The starting design was a nanobody set against a Terrabacteria-group protein annotated as the cytotoxic translational repressor of a toxin-antitoxin stability system. All structures and binding outcomes described here were computed, and none was measured in an assay.

Target sequence: MPTFETHPRFERDVAKLTQEQYTQWKRALKVFIEAVNTRQFPPHLRVKRVRSVQGVWEMSWAEDGRATFEYGDERRQGETHVYWRRVGTHDIFRNP

Starting nanobody: QVQLQESGGGLVQPGGSLRLSCAASGFSFEKYFMSWVRQAPEKGLEWVSTIGVIPGMTYYKDSVKGRFTVSRDNAKNTLYLQMNSLKPEDAAQYYCARTFTTDNNPSNITIDLRGQGTQVTVSS

Here is the predicted structure of the unmutated complex.
Amino acid sequence: MPTFETHPRFERDVAKLTQEQYTQWKRALKVFIEAVNTRQFPPHLRVKRVRSVQGVWEMSWAEDGRATFEYGDERRQGETHVYWRRVGTHDIFRNP
Amino acid sequence: QVQLQESGGGLVQPGGSLRLSCAASGFSFEKYFMSWVRQAPEKGLEWVSTIGVIPGMTYYKDSVKGRFTVSRDNAKNTLYLQMNSLKPEDAAQYYCARTFTTDNNPSNITIDLRGQGTQVTVSS
Repeated sequence: MPTFETHPRFERDVAKLTQEQYTQWKRALKVFIEAVNTRQFPPHLRVKRVRSVQGVWEMSWAEDGRATFEYGDERRQGETHVYWRRVGTHDIFRNP
Repeated sequence: QVQLQESGGGLVQPGGSLRLSCAASGFSFEKYFMSWVRQAPEKGLEWVSTIGVIPGMTYYKDSVKGRFTVSRDNAKNTLYLQMNSLKPEDAAQYYCARTFTTDNNPSNITIDLRGQGTQVTVSS
């Protein structure tokens, strides 16, 4: 199972999600967790680099739902480590 | 009204165990990081443990690692702290807290809601 840390802004971003958005994000997160160790993501997650910020990646969890993350050094051998940065609508790209 | 209510404290002998519970009401519990903090007489608040919103996100003060386990049941809006191998230095008032981290260190927290606490006493 991958390991996670979060940027302080991510914590506040999650708190601002509506219940429907949170449920959608949790569903997408489950799919992300299953795929991240091989980095073979299903196309519907639309995982790709954020071109404006080196080392930052994005995924989609709803039609207007986005989250950004970074890969970090492993905390447990053989497990991918992910830093979550933002979660919200596409407006998060003003500061991804 | 938004509140946190701790329970499960008591008197135990060294090496004993306690399980603390914290019932949350009035907010969307599952969306928040939650922490346990403690305060011994004439001391400041000390961070003990934090649990995040993603599975496997648990963090512990070094002196309690391997002895304490934080967990949450989002369906019951309840935070738990299982305390094993208790020591006299663990004796304190334990508080459940809704928290945000202030940097990338989970021990550096801002508390925006705290309960009244539950007392843990370790004899001798």

Numbering runs sequentially along each chain, not by an antibody scheme. In the binder's CDR1, E30, K31 and Y32 lay along the target from A15 to Y22, while F33 rested on target T6 and E11. CDR2 put I54 into a hydrophobic patch of target F4, F10, W25, L29 and W84, with binder M57 and Y59 beside the target's F4 to T6 strand. From CDR3, F100 lay against the target helix at E11 and R12, and binder T101 hydrogen-bonded to that glutamate.

## Variant 1: K31R/M57P

Binder K31 had hydrogen-bonded to the target backbone at A15 and L17 and leaned on Y22, while M57 covered target F4, E5 and T6. With K31R/M57P, predicted affinity fell sharply.

R31 bonded to target L17, T18 and Q19, but binder E30 lost its bonds to Q19 and Y22, and P57 only grazed target F4. Either the uncovered strand or the rearranged CDR1 bonds could have been responsible. The starting design remained the template.

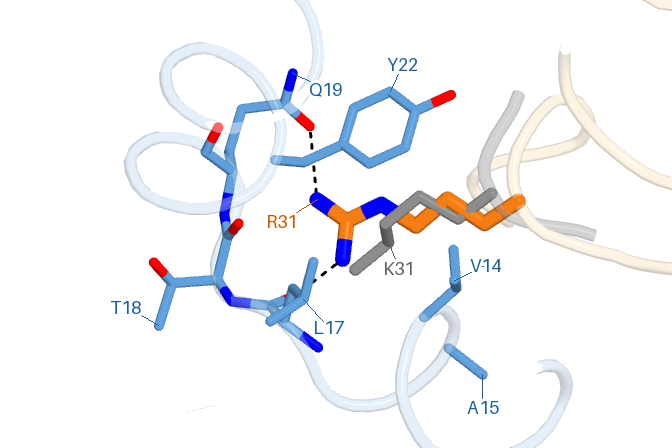
K31R near target A15, L17, Q19 and Y22, with the old side chain gray, the new one orange and target residues blue. Dashes in these pictures mark polar contacts in a single prediction; the text counts only contacts that most of the models share.

## Variant 2: F33Y/P55G

Binder F33 had rested on target T6 and E11, and P55 had brushed target M1 and F4. F33Y/P55G was predicted to bind far worse and was dropped.

The variant could not be placed reliably, so no contacts explain the loss. An awkwardly buried hydroxyl and a more flexible CDR2 are both possibilities.

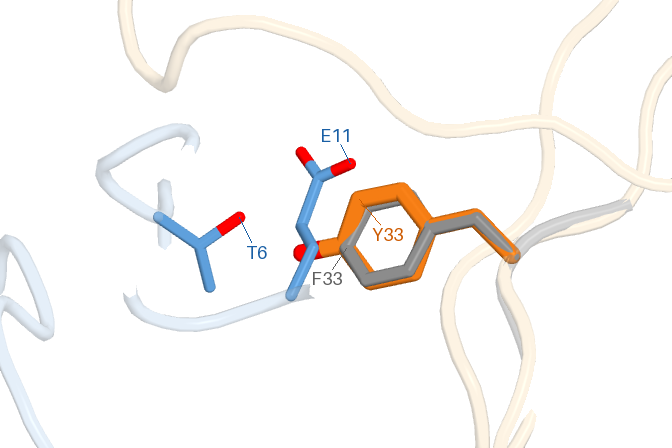
F33Y beside target T6 and E11, with the variant superposed on the template's pose.

## Variant 3: T102K/N104L

Both CDR3 residues sat at the rim, T102 just reaching target P8 and N104 skimming target T6, H7 and P8. Predicted affinity rose with T102K/N104L, which became the template.

K102 and L104 made the same marginal contacts as their predecessors, leaving the gain unexplained.

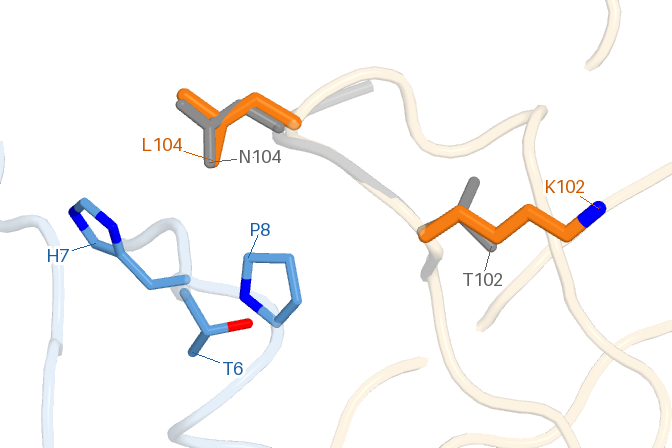
T102K and N104L beside target T6, H7 and P8.

## Variant 4: F100L/T101A

Binder F100 had lain against target E11 and R12, and T101 had held E11 through both backbone and side chain. F100L/T101A was predicted to destabilize the complex severely, and the template stood.

L100 hardly reached either target residue. A101 kept the backbone bond and met target P8, and binder L104 settled against H7, but alanine has no hydroxyl to offer E11. The lost ring, the lost bond or both probably outweighed the new packing.

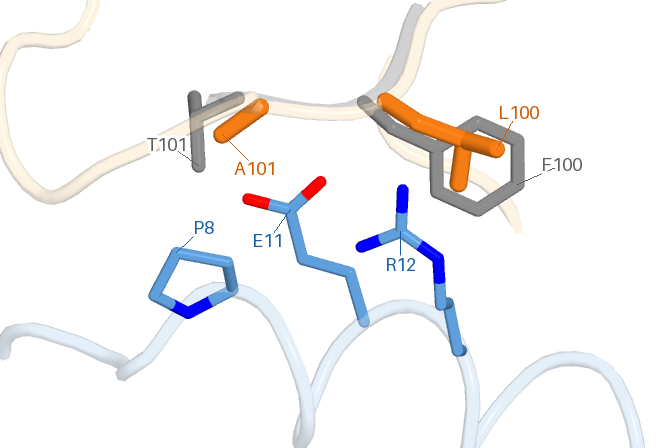
F100L and T101A with target P8, E11 and R12.

## Variant 5: K31I/T101H/K102M

In the template, K31 touched target V14 and Y22 and bonded to the L17 backbone, T101 held target E11, and K102 grazed target P8. K31I/T101H/K102M was expected to hurt badly and was not kept.

No dependable pose emerged. Replacing two hydrogen-bonding side chains at once may have been the cost.

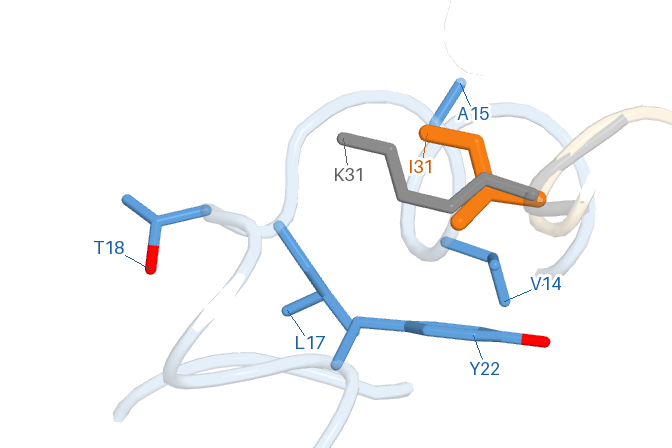
K31I near target V14, A15, L17 and Y22, with the variant superposed on the template's pose.

## Variant 6: F33W/I54L/D103T

Binder F33 had contacted target T6 and E11, I54 had sat among target F4, F10, L29 and W84, and D103 had skimmed target P8. F33W/I54L/D103T was predicted to bind better and was carried forward.

W33 kept the old contacts and added target F10 and V14, while L54 lay against target F4, W25 and W84. Binder S28 also gained a hydrogen bond to Q19, and binder P55 closed onto F4. The larger indole plausibly covered more of the helix, although its contribution was not isolated.

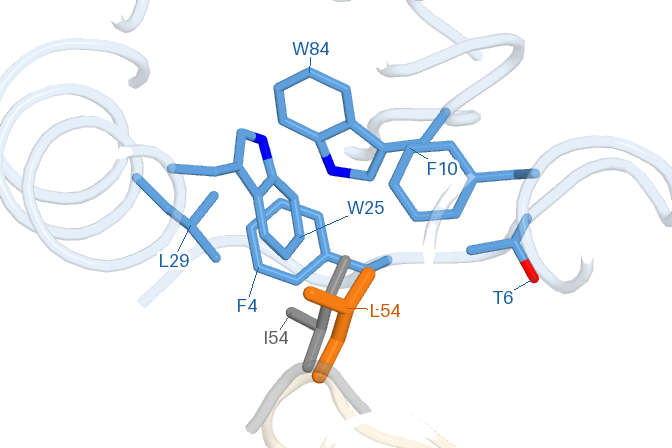
I54L among target F4, F10, W25, L29 and W84.

## Variant 7: F100L/T103H

Binder F100 now spanned target E11, R12 and A15, whereas T103 scarcely met target P8. Predicted affinity fell steeply with F100L/T103H, so neither substitution was kept.

The model gave no trustworthy placement. F100L was shared with variant 4, which suggests that leucine could not replace the flat ring against the helix.

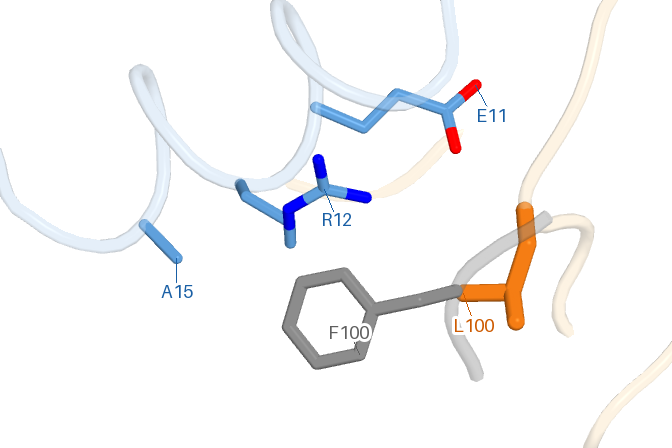
F100L beside target E11, R12 and A15.

## Variant 8: E30R/V53L/T101K

Binder E30 had hydrogen-bonded to target Q19 and Y22 and formed a salt bridge with K26. Binder V53 had brushed target Y22, and T101 had bonded to target E11. E30R/V53L/T101K was predicted to bind much worse, leaving the template unchanged.

Its pose was uncertain. On chemical grounds, arginine might repel target K26, and a long lysine would be unlikely to reproduce threonine's close bond to E11 despite its complementary charge.

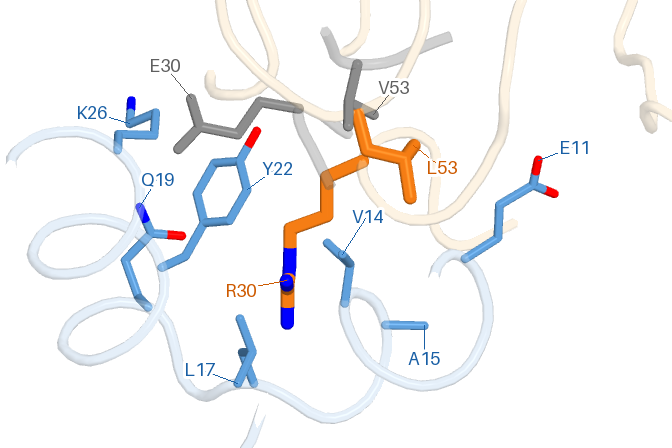
E30R and V53L with target residues including Q19, Y22 and K26.

## Variant 9: F100Y/K102L

The binder's F100 ring had covered target E11, R12 and A15, with K102 at the edge of target P8. F100Y/K102L was predicted to destabilize the complex greatly and was set aside.

There was no reliable pose to inspect. Even an added hydroxyl may fit poorly at position 100, but the loss of K102 could also have mattered.

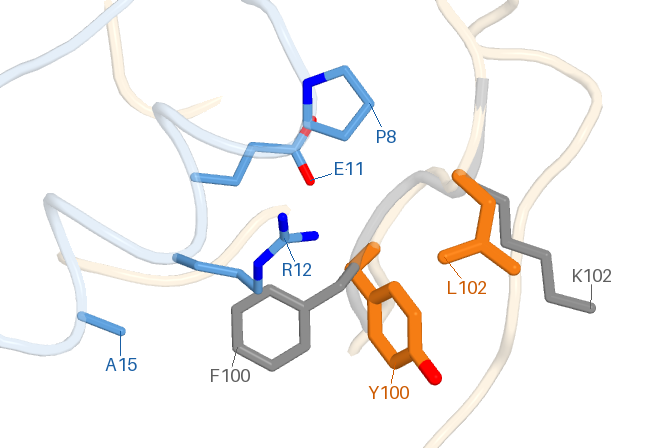
F100Y and K102L with target P8, E11, R12 and A15.

## Variant 10: W33F/L54I

W33F/L54I restored two starting residues, where W33 had touched target T6, F10, E11 and V14, and L54 target F4, W25 and W84. Predicted affinity fell, and the template was retained.

F33 no longer reached target F10 or V14, although I54 added target L29. Binder Y59 regained its bond to the F4 backbone, but the binder's S28 bond and P55 packing disappeared. Since T103 stayed in place, the comparison supports W33 and L54 as a useful pair without separating them.

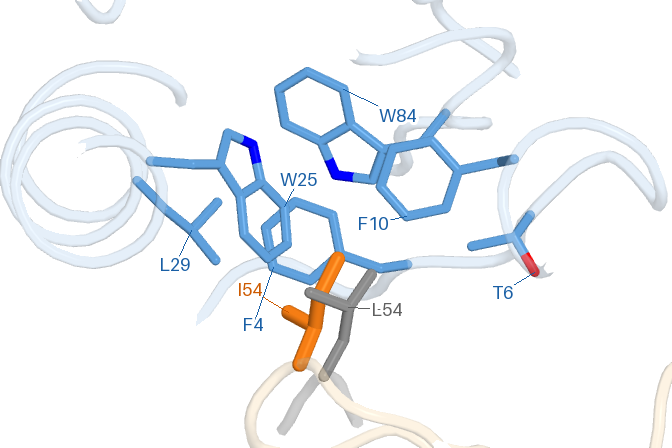
L54I among target F4, F10, W25, L29 and W84.

## Variant 11: L54I/K102T

Binder L54 had occupied the patch of target F4, W25 and W84, and K102 had lightly touched target P8. L54I/K102T brought a large fall in predicted affinity and was discarded.

The nanobody adopted a different pose, with I54 against target P8 and R12, and T102 faintly contacting target P2, T3, F4 and I33. Both residues had suited the original pose in the starting design, so a simple local clash seems unlikely to explain the shift.

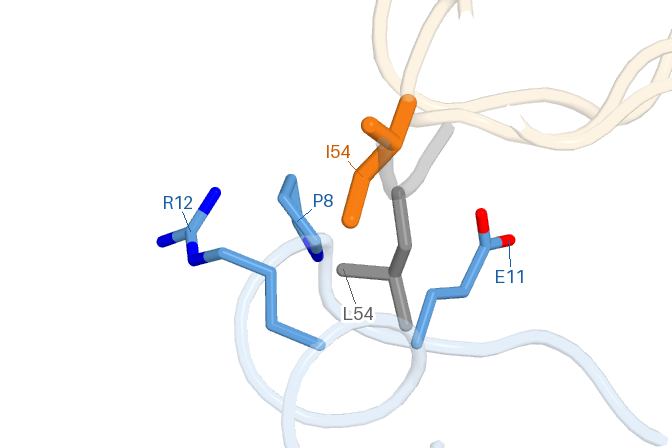
L54I near target P8, E11 and R12, with the template superposed on the variant's pose.

## Variant 12: S28F/T103G

Binder S28 had hydrogen-bonded to target Q19, while T103 grazed target P8. S28F/T103G was predicted to stabilize the complex and became the template.

F28 lay against target Q19 and Y22, and G103 remained peripheral. Binder K31 gained packing with V14 and A15, as did M57 with target E5, while binder E30 lost its Q19 bond and W33 its T6 contact. Broader packing may have more than repaid the lost hydrogen bonds, though glycine could also have eased the CDR3 conformation.

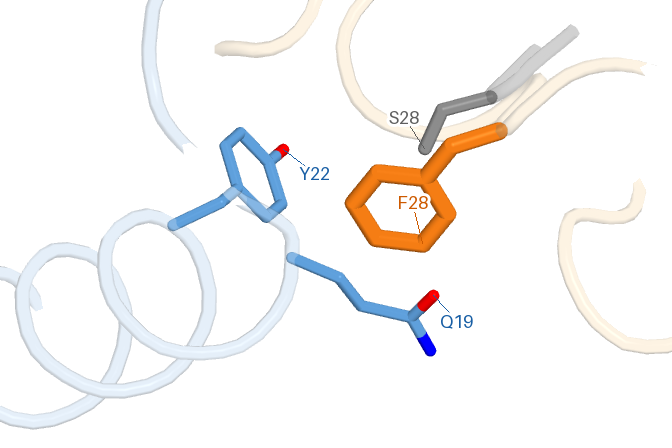
S28F beside target Q19 and Y22.

## Variant 13: W33F/L54I/G103D

In this template W33 contacted target F10, E11 and V14, L54 met target F4, W25 and W84, and G103 just reached target P8. W33F/L54I/G103D was expected to hurt and was not adopted.

F33 touched only target T6 and E11, I54 traded target W25 for L29, and binder P55 drew away from F4. D103 stayed marginal. As in variant 10, reduced coverage of the helix was a likely contributor.

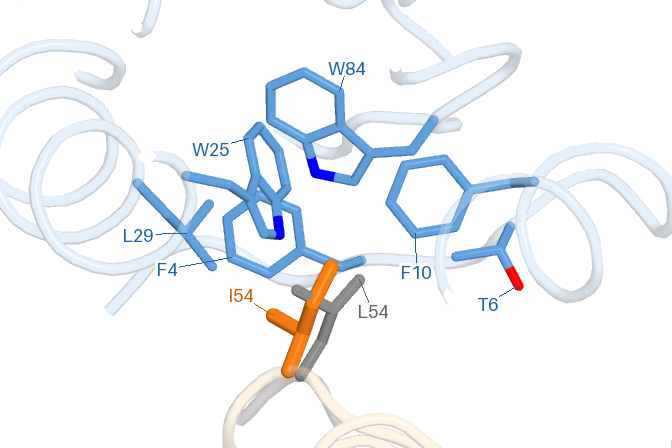
L54I with target F4, F10, W25, L29 and W84.

## Variant 14: W33L/F100H/G103A

Together, binder W33 and F100 had covered target F10, E11, R12, V14 and A15, with G103 near target P8. W33L/F100H/G103A was predicted to bind far worse, and the template held.

L33 retained only target E11, H100 made slight contact with target E11 and R12, and A103 stayed at the rim. Among other shifts, binder V53 lost a backbone bond to target K26. Shrinking both large side chains probably left the helix poorly covered.

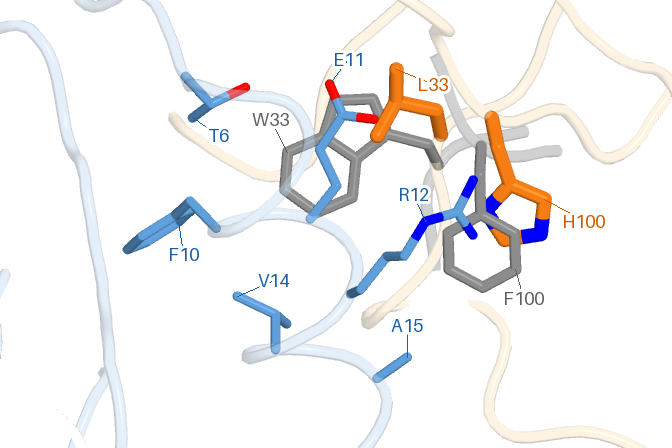
W33L and F100H with target F10, E11, R12, V14 and A15.

## Variant 15: F100Q/G103I

Binder F100 had rested across target E11, R12 and A15, and G103 had hardly met target P8. Under F100Q/G103I predicted affinity fell a long way, and the variant was dropped.

I103 reached target E5, T6 and H7, but Q100 found no lasting partner. Binder Y32 lost target A15, and W33 lost target F10 and V14, suggesting that the phenyl ring had also helped seat CDR1.

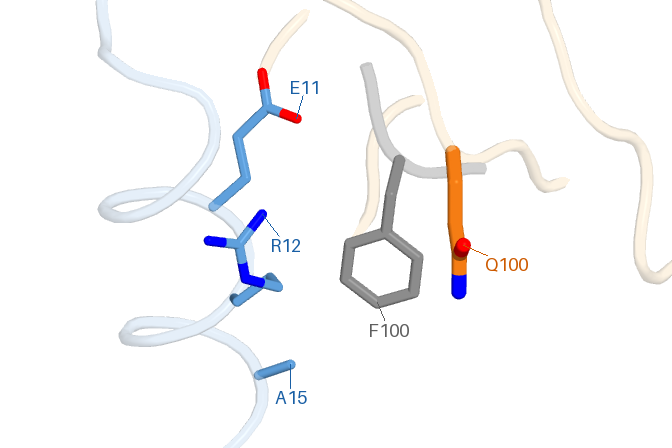
F100Q beside target E11, R12 and A15.

## Variant 16: T101S/T110V

Binder T101 had bonded to target E11 through backbone and side chain, and T110 had brushed target R12. T101S/T110V left predicted affinity essentially unchanged, so the template stayed.

S101 preserved both bonds and touched target P8, binder W33 regained T6, and V110 remained peripheral. The hydroxyl at position 101 thus appeared to matter more than the methyl group.

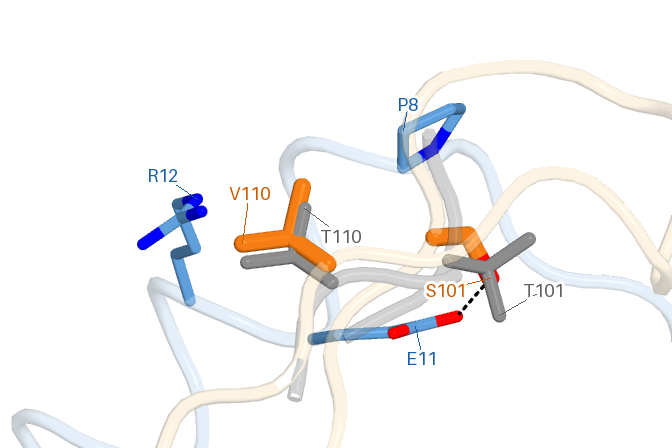
T101S and T110V with target P8, E11 and R12.

## Variant 17: L54I/F100G

Binder L54 had sat against target F4, W25 and W84, and F100 against target E11, R12 and A15. L54I/F100G was predicted to destabilize the complex strongly and was not kept.

I54 added target F10 and L29, and binder P55 reached target I33, but G100 only grazed E11. Binder Y32 and W33 lost the same helix contacts as in variant 15, again pointing to the missing ring.

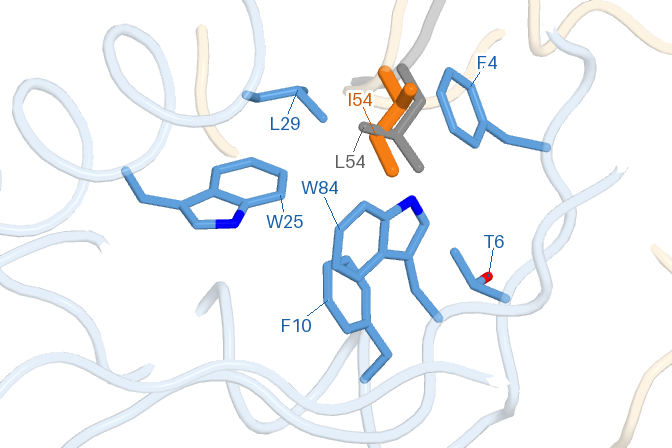
L54I surrounded by target F4, F10, W25, L29 and W84.

## The final design and the target's preferences

The best design was variant 12, which carried S28F/F33W/I54L/T102K/D103G/N104L. It was predicted to bind far better than the start, with a confidently modelled interface.

Final nanobody: QVQLQESGGGLVQPGGSLRLSCAASGFFFEKYWMSWVRQAPEKGLEWVSTIGVLPGMTYYKDSVKGRFTVSRDNAKNTLYLQMNSLKPEDAAQYYCARTFTKGLNPSNITIDLRGQGTQVTVSS

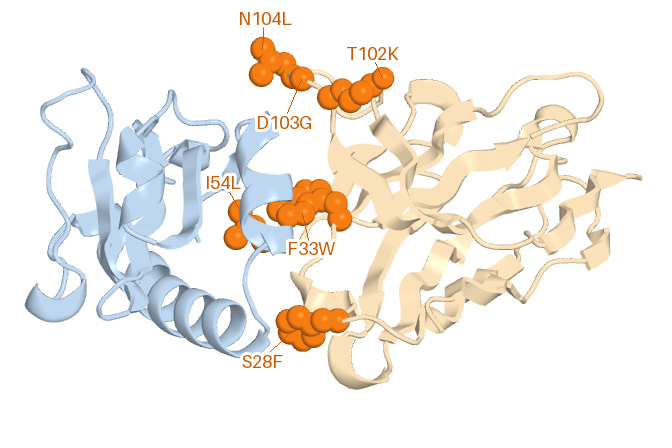
The final complex, with the target pale blue, the binder pale orange and side chains that differ from the start as orange spheres.

The predictions favor aromatic cover for the target helix from F10 to A15, supplied by the binder's W33 and F100, together with a small hydroxyl residue, threonine or serine, at position 101 to bond with target E11. Paired with W33, they favor leucine at binder position 54 against target F4, W25 and W84. Around target Q19 and Y22, the preferred CDR1 combined F28 with the original E30 and K31, while binder M57 covered the target strand. Binder K102, G103 and L104 accompanied predicted gains, but their slight contacts do not show why.

The clearest thing to avoid is replacing F100: every variant with leucine, tyrosine, histidine, glutamine or glycine there was predicted to bind far worse. The predictions also disfavored variants that removed the hydroxyl at 101, shrank W33, reversed the charge at 30, replaced K31 or K102, or introduced G55 or P57. All of these substitutions came with others, so each single-position preference remains an inference.